# Tuning a minibinder against a histidine biosynthesis protein

The target is a histidine biosynthesis protein from Betaproteobacteria.

Target sequence: MQIIPVIDLLNGIVVHAKKGERHRYQAITSALTPSSEPLAIVAALLALHPFQQLYIADLNAIQKLGNTQDCTQSNNFDVIASIAQHYPNLTLWVDAGISNLTELDLWSQLNLSSQPDLSSQAGVKLILGSENFVSMEQYLAIYHVISEQTILSLDFMPTGYQGPQALLESTAYWPQAVIIMSLAHVGANQGVNLQLLTQTQAKAGDFNLYAAGGVRDIADLNTLKSLGIHGALIATAIHSKQLTQQQLTLLQQQ

Starting minibinder: MKSAGLRRRFLKALRYGSFNFEELYEQYDEEQVEAFQDAFDRFFDSDGEDAAELFQELDRLFDALD

Backbone model:
Amino acid sequence: MQIIPVIDLLNGIVVHAKKGERHRYQAITSALTPSSEPLAIVAALLALHPFQQLYIADLNAIQKLGNTQDCTQSNNFDVIASIAQHYPNLTLWVDAGISNLTELDLWSQLNLSSQPDLSSQAGVKLILGSENFVSMEQYLAIYHVISEQTILSLDFMPTGYQGPQALLESTAYWPQAVIIMSLAHVGANQGVNLQLLTQTQAKAGDFNLYAAGGVRDIADLNTLKSLGIHGALIATAIHSKQLTQQQLTLLQQQ
Amino acid sequence: MKSAGLRRRFLKALRYGSFNFEELYEQYDEEQVEAFQDAFDRFFDSDGEDAAELFQELDRLFDALD
Repeated sequence: MQIIPVIDLLNGIVVHAKKGERHRYQAITSALTPSSEPLAIVAALLALHPFQQLYIADLNAIQKLGNTQDCTQSNNFDVIASIAQHYPNLTLWVDAGISNLTELDLWSQLNLSSQPDLSSQAGVKLILGSENFVSMEQYLAIYHVISEQTILSLDFMPTGYQGPQALLESTAYWPQAVIIMSLAHVGANQGVNLQLLTQTQAKAGDFNLYAAGGVRDIADLNTLKSLGIHGALIATAIHSKQLTQQQLTLLQQQ
Repeated sequence: MKSAGLRRRFLKALRYGSFNFEELYEQYDEEQVEAFQDAFDRFFDSDGEDAAELFQELDRLFDALD
């Protein structure tokens, strides 16, 4: 089972949302390192375990935060490119809120600029979030250009799935890797959404499903493994040291 | 706040827990923005029990801004 650590980037640093304060991100307080600098966080993650992937949410890009009082940049492209350059064997899963071909063209440059001398399959995969599209036509315009470097995120709110309904109902235009993306703040208190994961796994066949949101501990991960889920995206449980190096090693051997 | 693009940005903000409300105070009535902000905060403080109802309330308030 694959374990994929998650980081959120805002204005060039690793951040986390603080519940109970009005929608404020703060520099991360990770138990793994006193720093919130992206390269220091990634180094600390890799010292805990040799993760093969890293999920990165670019909050500036996702939320279109350019030219605001609390935002100094429109994206974290240079930071992400620096991570790719320093860790060429780490596959980056980048969510930049891509919704059109112009954005796709920008973010596709990460593979060209970060790995000019490498023959490795490691590189950058771009997240296509279902909530970014109002129609299958919009999704397919991007998917057909870059399908082999794409991860599909099926995005869920408490009221249900967000995006073109045909993406949820049919696997015909799925890439090999698909994330079942739930709200992290809701899932952190209640665990994984087993009903949703079971229903999606029943239709997925040979596609690799990844769970995101609500992973608390090793028991949740063992449950996901028993369902045939290929991997999990994890933030809090890794940064709090709730998952030990021995537990991570055991999960990946299977 | 008048575009599908802004609604999409807002839906993303619900997932990540951050939205810039300062911009809204410049364009919309203060009472409407405060009601919207309060509903947003209640959604993020919920433990999931009321999340669907709170999300529907946010969606109605969003429509009222259009």

Every structure and outcome here is a computer prediction, and none has been measured in the lab.

## 1. What does E49L do?

This mutation trades an acidic side chain in a binder loop for a hydrophobic one. The starting design has no reliable placement on the target, so E49 has no known partners.

Result: The variant ranks about the same, and its placement is just as uncertain. The starting design remains the current lead.

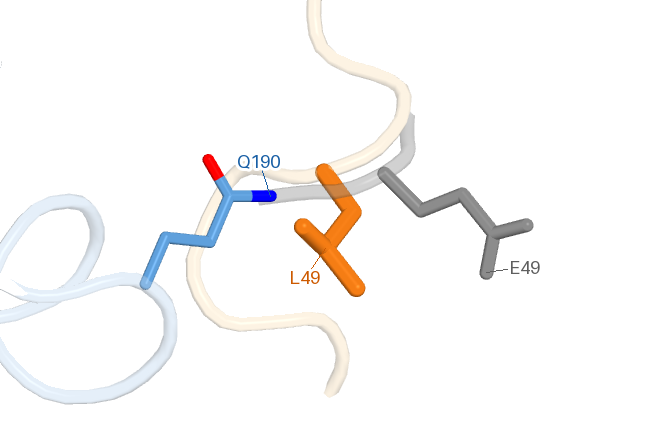
Binder mutation E49L near target Q190, with the old side chain in gray, the new one in orange and target residues in blue. Each close-up shows one of several predicted models, with close polar atoms joined by dashes; the description keeps to bonds found in a majority of the models.

## 2. What about reversing a charge with E22R?

Binder E22, in helix 2, also has no dependable contacts. Arginine turns its negative charge positive.

Result: The ranking hardly moves. The model still cannot settle on a binding mode, and the mutation is dropped.

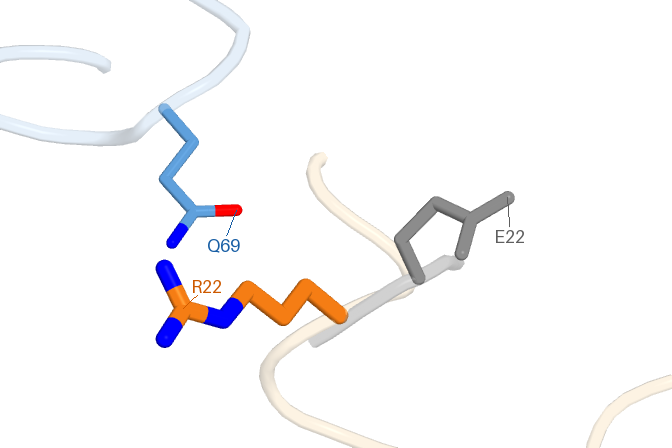
Binder mutation E22R with target Q69.

## 3. How does L14K+F44M fare?

Binder L14 in helix 1 becomes charged, while F44 in helix 3 loses its aromatic ring. Neither has contacts that can be trusted yet.

Result: This pair ranks lower and is discarded. Placement stays unresolved. Losing hydrophobic surface could be the cost, but the effects of the two mutations cannot be separated.

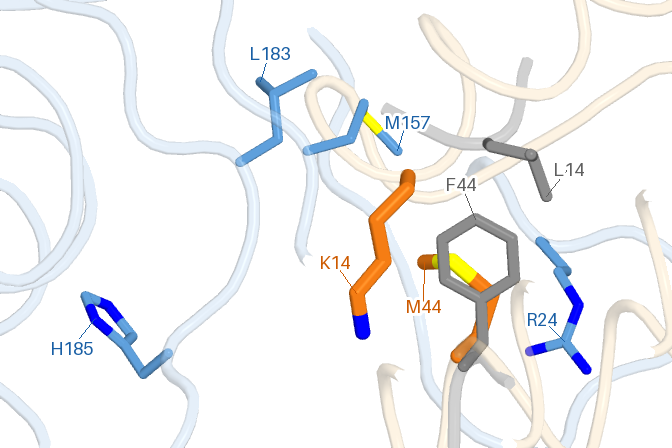
L14K+F44M with target R24, M157, L183 and H185.

## 4. Does side-chain length matter in D47E?

Binder D47 sits in the loop after helix 3, with no established partner. Glutamate keeps the charge and extends its reach.

Result: The variant ranks level with the current lead. E47 forms a salt bridge with target K19, but that pairing brings no clear advantage, so D47 stays.

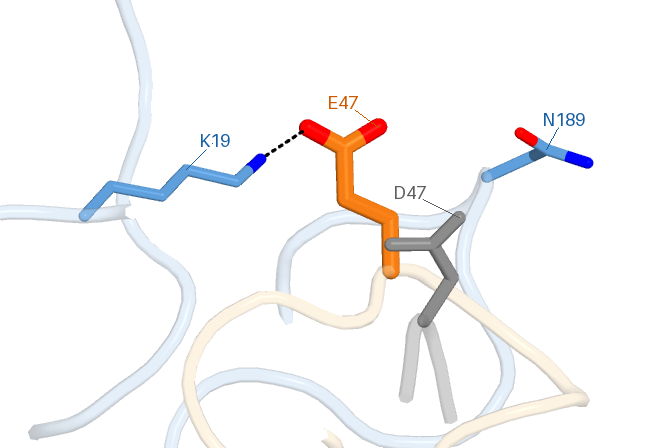
D47E with target K19 and N189.

## 5. What happens with R15M?

Methionine replaces binder R15 in helix 1, offering a long side chain without the charge. What the arginine touches is still uncertain.

Result: The variant is expected to be a weaker binder and is set aside. It has no reliable placement either, so contacts cannot explain the drop.

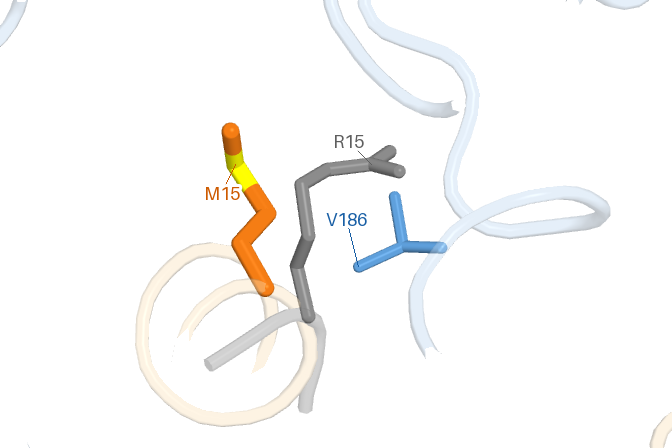
R15M with target V186, the old binder laid onto the new pose.

## 6. What does R8N+A13H change?

In binder helix 1, R8 becomes shorter and neutral, while A13 gains a polar ring. Neither original residue has a defined contact.

Result: Together they leave the ranking essentially unchanged and the binding mode undecided. Neither is kept.

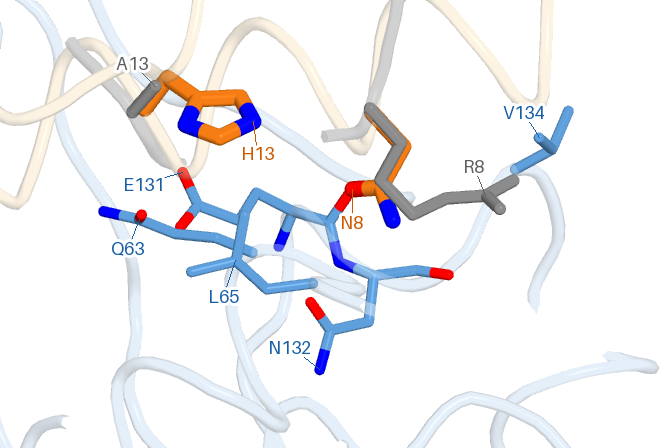
R8N+A13H with target Q63, L65, E131, N132 and V134.

## 7. What comes of A52V?

Binder A52, in helix 4, has no assignable partner. Valine adds a little branched, nonpolar bulk.

Result: A52V ranks higher and becomes the current lead. The binder now has a credible position, with V52 resting against target P158. Proline's ring offers a nonpolar surface, and valine may reach it better than alanine, helping to seat the helix.

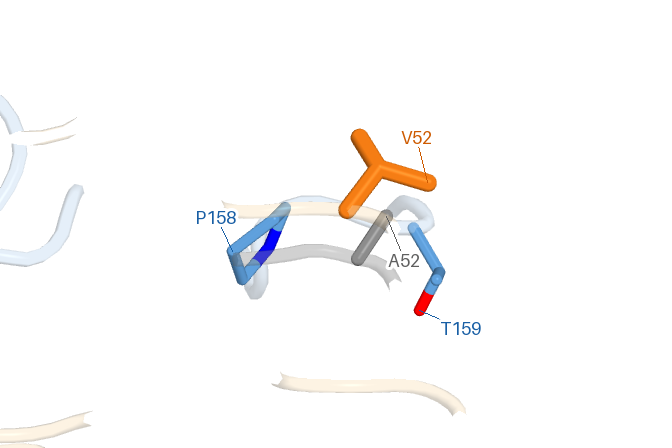
A52V with target P158 and T159.

## 8. How does the current lead respond to R15Q?

With V52 in place, binder R15 forms a salt bridge with target E131, lies against D155, M181 and L183, and hydrogen bonds to the M181 backbone. Glutamine is shorter and uncharged.

Result: The variant ranks far worse, and the binder's position becomes uncertain again. In this sequence, arginine's charge and reach probably help hold the binding mode together. The current lead keeps R15.

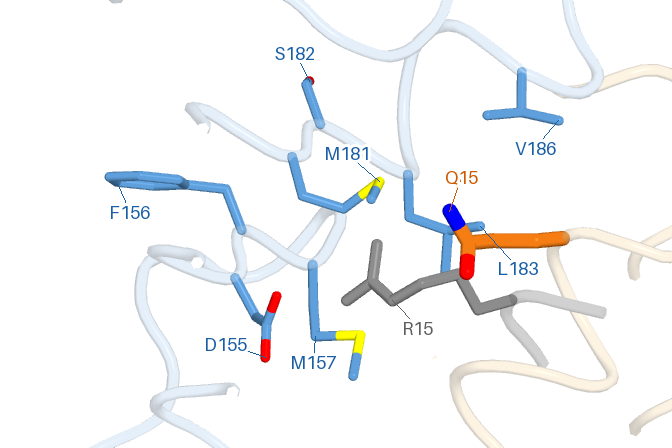
R15Q with target D155, F156, M157, M181, S182, L183 and V186.

## 9. What does an aromatic ring do in R9Y?

Binder R9, in helix 1, hydrogen bonds to the backbone of target Q63 and leans against K64.

Result: There is no real change in rank, so R9 stays. Y9 lies against target Q63 and L65, and binder L6 also meets L65. The added packing may simply offset the lost hydrogen bond.

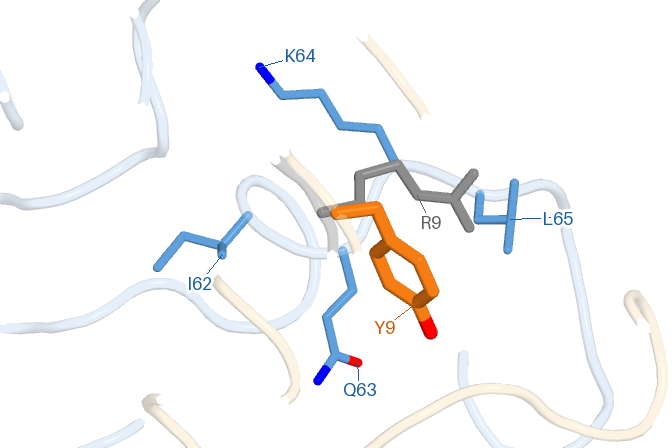
R9Y with target I62, Q63, K64 and L65.

## 10. What is the effect of G5D?

Binder G5, near the start of helix 1, makes no consistent contact with the target. Aspartate gives it a short, negative side chain.

Result: The variant is expected to be a stronger binder and takes over as the current lead. D5 only grazes target K64, but hydrogen bonds appear elsewhere, from the binder's R9 backbone to target Q63 and from binder Y16 to target Y55. A favorable charge near the lysine, or a steadier helix without glycine, could account for the gain.

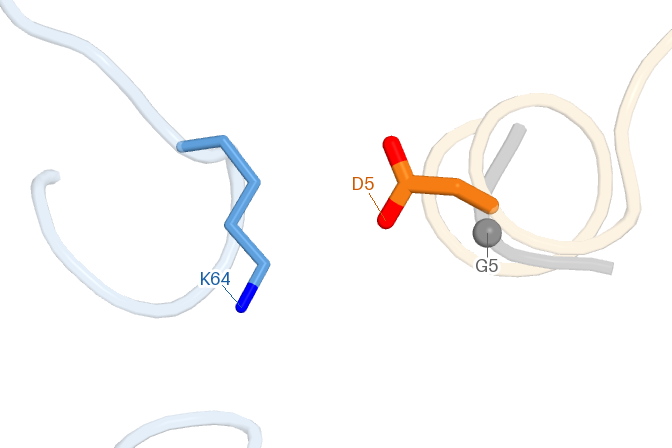
G5D with target K64.

## 11. Does a longer acid, D5E, make a difference?

Binder D5 is in only glancing contact with target K64. Glutamate carries the same charge one carbon farther out.

Result: The two rank about equally, and D5 is retained. E5 likewise just brushes K64. The hydrogen bond from the binder's R9 backbone to target Q63 disappears, suggesting that it contributes little and that either acid suits this position.

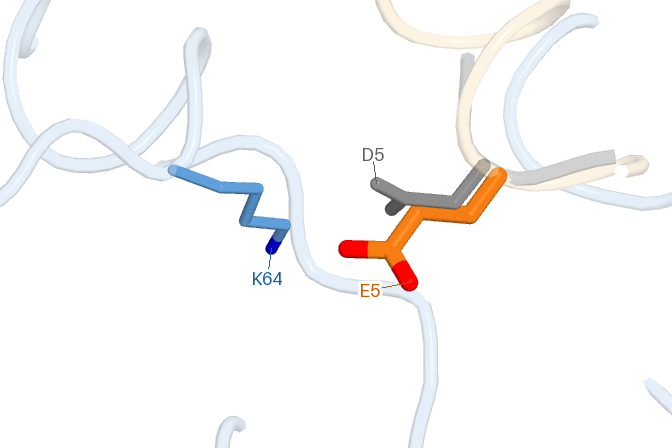
D5E with target K64.

## 12. What follows from Y16L?

Binder Y16, in helix 1, nestles against target A57, L59 and I62. Its side chain hydrogen bonds to target Y55 and D95, and its backbone to target Y25. Leucine is smaller and purely hydrophobic.

Result: Y16L ranks much lower and is rejected. Leucine keeps the backbone bond and touches target Y25, L59 and I62, but loses A57 and the bonds to Y55 and D95. Neighboring binder R15 also loses contact with target D155 and the F156 backbone. The site seems to need both tyrosine's long ring and its hydroxyl.

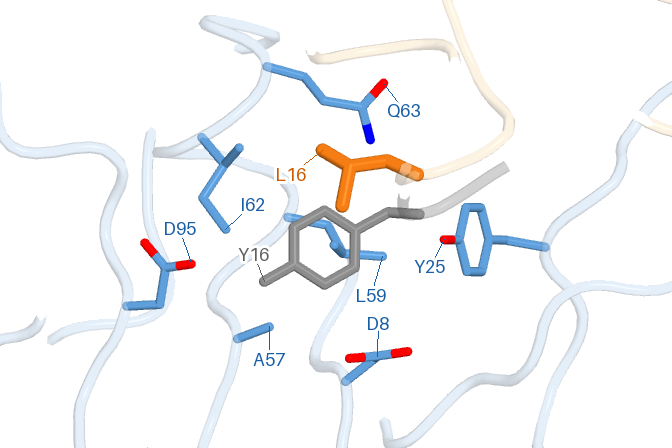
Y16L with target D8, Y25, A57, L59, I62, Q63 and D95.

## 13. What does R15Q do alongside D5?

The mutation from variant 8 is now made in a binder that also carries G5D. Here binder R15 pairs with target E131, contacts D155, M181 and L183, and hydrogen bonds to the backbones of F156 and M181.

Result: This time R15Q ranks better, giving a new current lead. Q15 retains only contact with target M181, and binder R9 loses its bond to the target's Q63 backbone. However, binder L14 now meets target L183, Y16 presses against target D95, and N20 reaches target L65.

The contacts do not fully explain the reversal. Perhaps D5 steadies the binder enough to make arginine dispensable, and the smaller side chain then lets its neighbors settle closer. G5D is the only difference between the two backgrounds, so a single distant mutation can flip a predicted outcome.

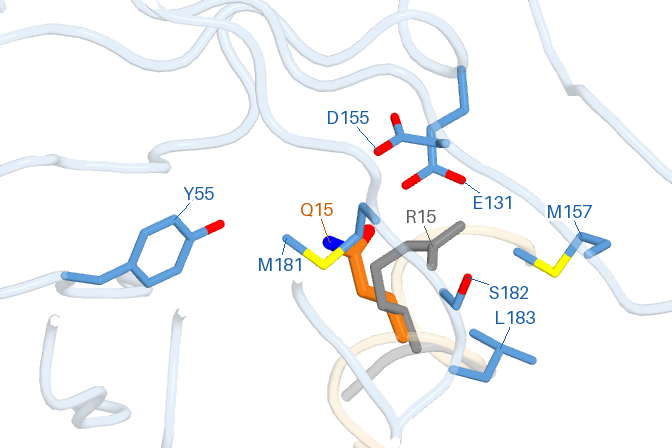
R15Q with target Y55, E131, D155, M157, M181, S182 and L183.

## 14. Where does Y25R land?

The binder's own Y25, in helix 2, has no lasting contact with the target. Arginine introduces a positive charge there.

Result: It ranks roughly even with the current lead and is not adopted. Binder R25 sits close to target R22, a meeting of like charges with no clear penalty, perhaps because flexible surface side chains can move apart.

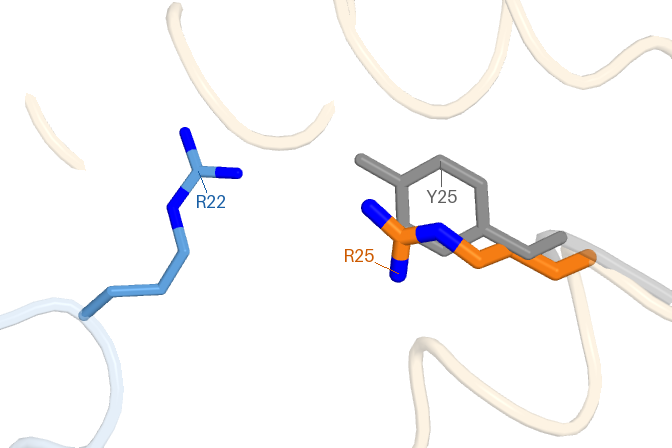
Binder mutation Y25R with target R22.

## 15. How does L14V+Q37E compare?

Binder L14 lies against target M157 and L183, while binder Q37, in helix 3, skims target R22. The first becomes smaller and the second acidic.

Result: The pair ranks higher and becomes the current lead. V14 preserves the contacts with M157 and L183, while E37 lies along target R22 and forms a salt bridge with it. That charge pairing is a plausible source of the gain, but neither mutation is tested alone, so the credit cannot be assigned.

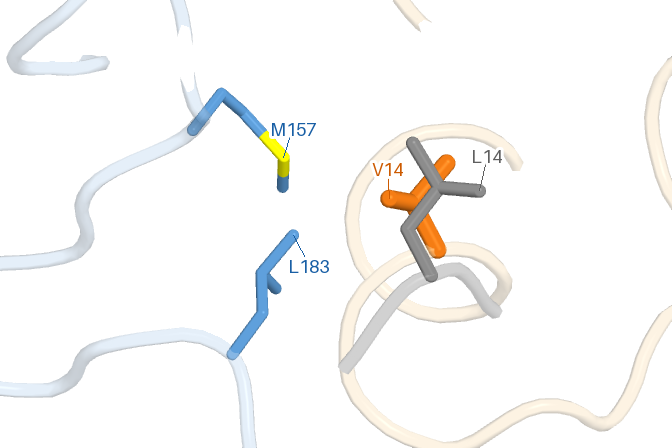
The L14V half of this variant, with target M157 and L183.

## What does this target want from a binder?

The best design overall is variant 15, carrying G5D+L14V+R15Q+Q37E+A52V. It ranks far better than the start and has a confidently modelled interface.

Final sequence: MKSADLRRRFLKAVQYGSFNFEELYEQYDEEQVEAFEDAFDRFFDSDGEDAVELFQELDRLFDALD

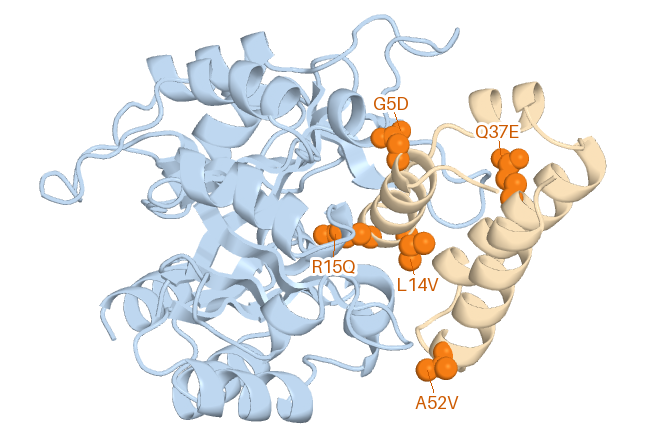
The final complex, with the target in pale blue, the binder in pale orange and side chains that differ from the start as orange spheres.

The predictions favor a binder anchored by helix 1. Tyrosine at position 16 has the clearest support, combining nonpolar contact with target A57, L59 and I62 with hydrogen bonds to target Y55 and D95. Nearby, binder K12 forms salt bridges with target D95 and E131, though it is never varied. Position 15 depends on context: arginine is favored over glutamine with G5, and glutamine over arginine with D5.

Around target M157, P158 and L183, the models favor nonpolar side chains. Binder V52 covers P158, helped by F43, A51 and F55, while V14 meets M157 and L183. Binder F44 rests against target H185.

Acidic side chains suit the target's basic residues. In the final model, binder D5 pairs with target K64, binder D47 with target K19, and binder E37, D38 and D41 with target R22. Aspartate and glutamate rank alike where compared, at positions 5 and 47.

The predictions argue against replacing binder Y16 with leucine, returning to glycine at 5 or alanine at 52, and removing the arginine at 15 before the rest of the interface can support it. L14K+F44M is also disfavored, at least in the starting sequence.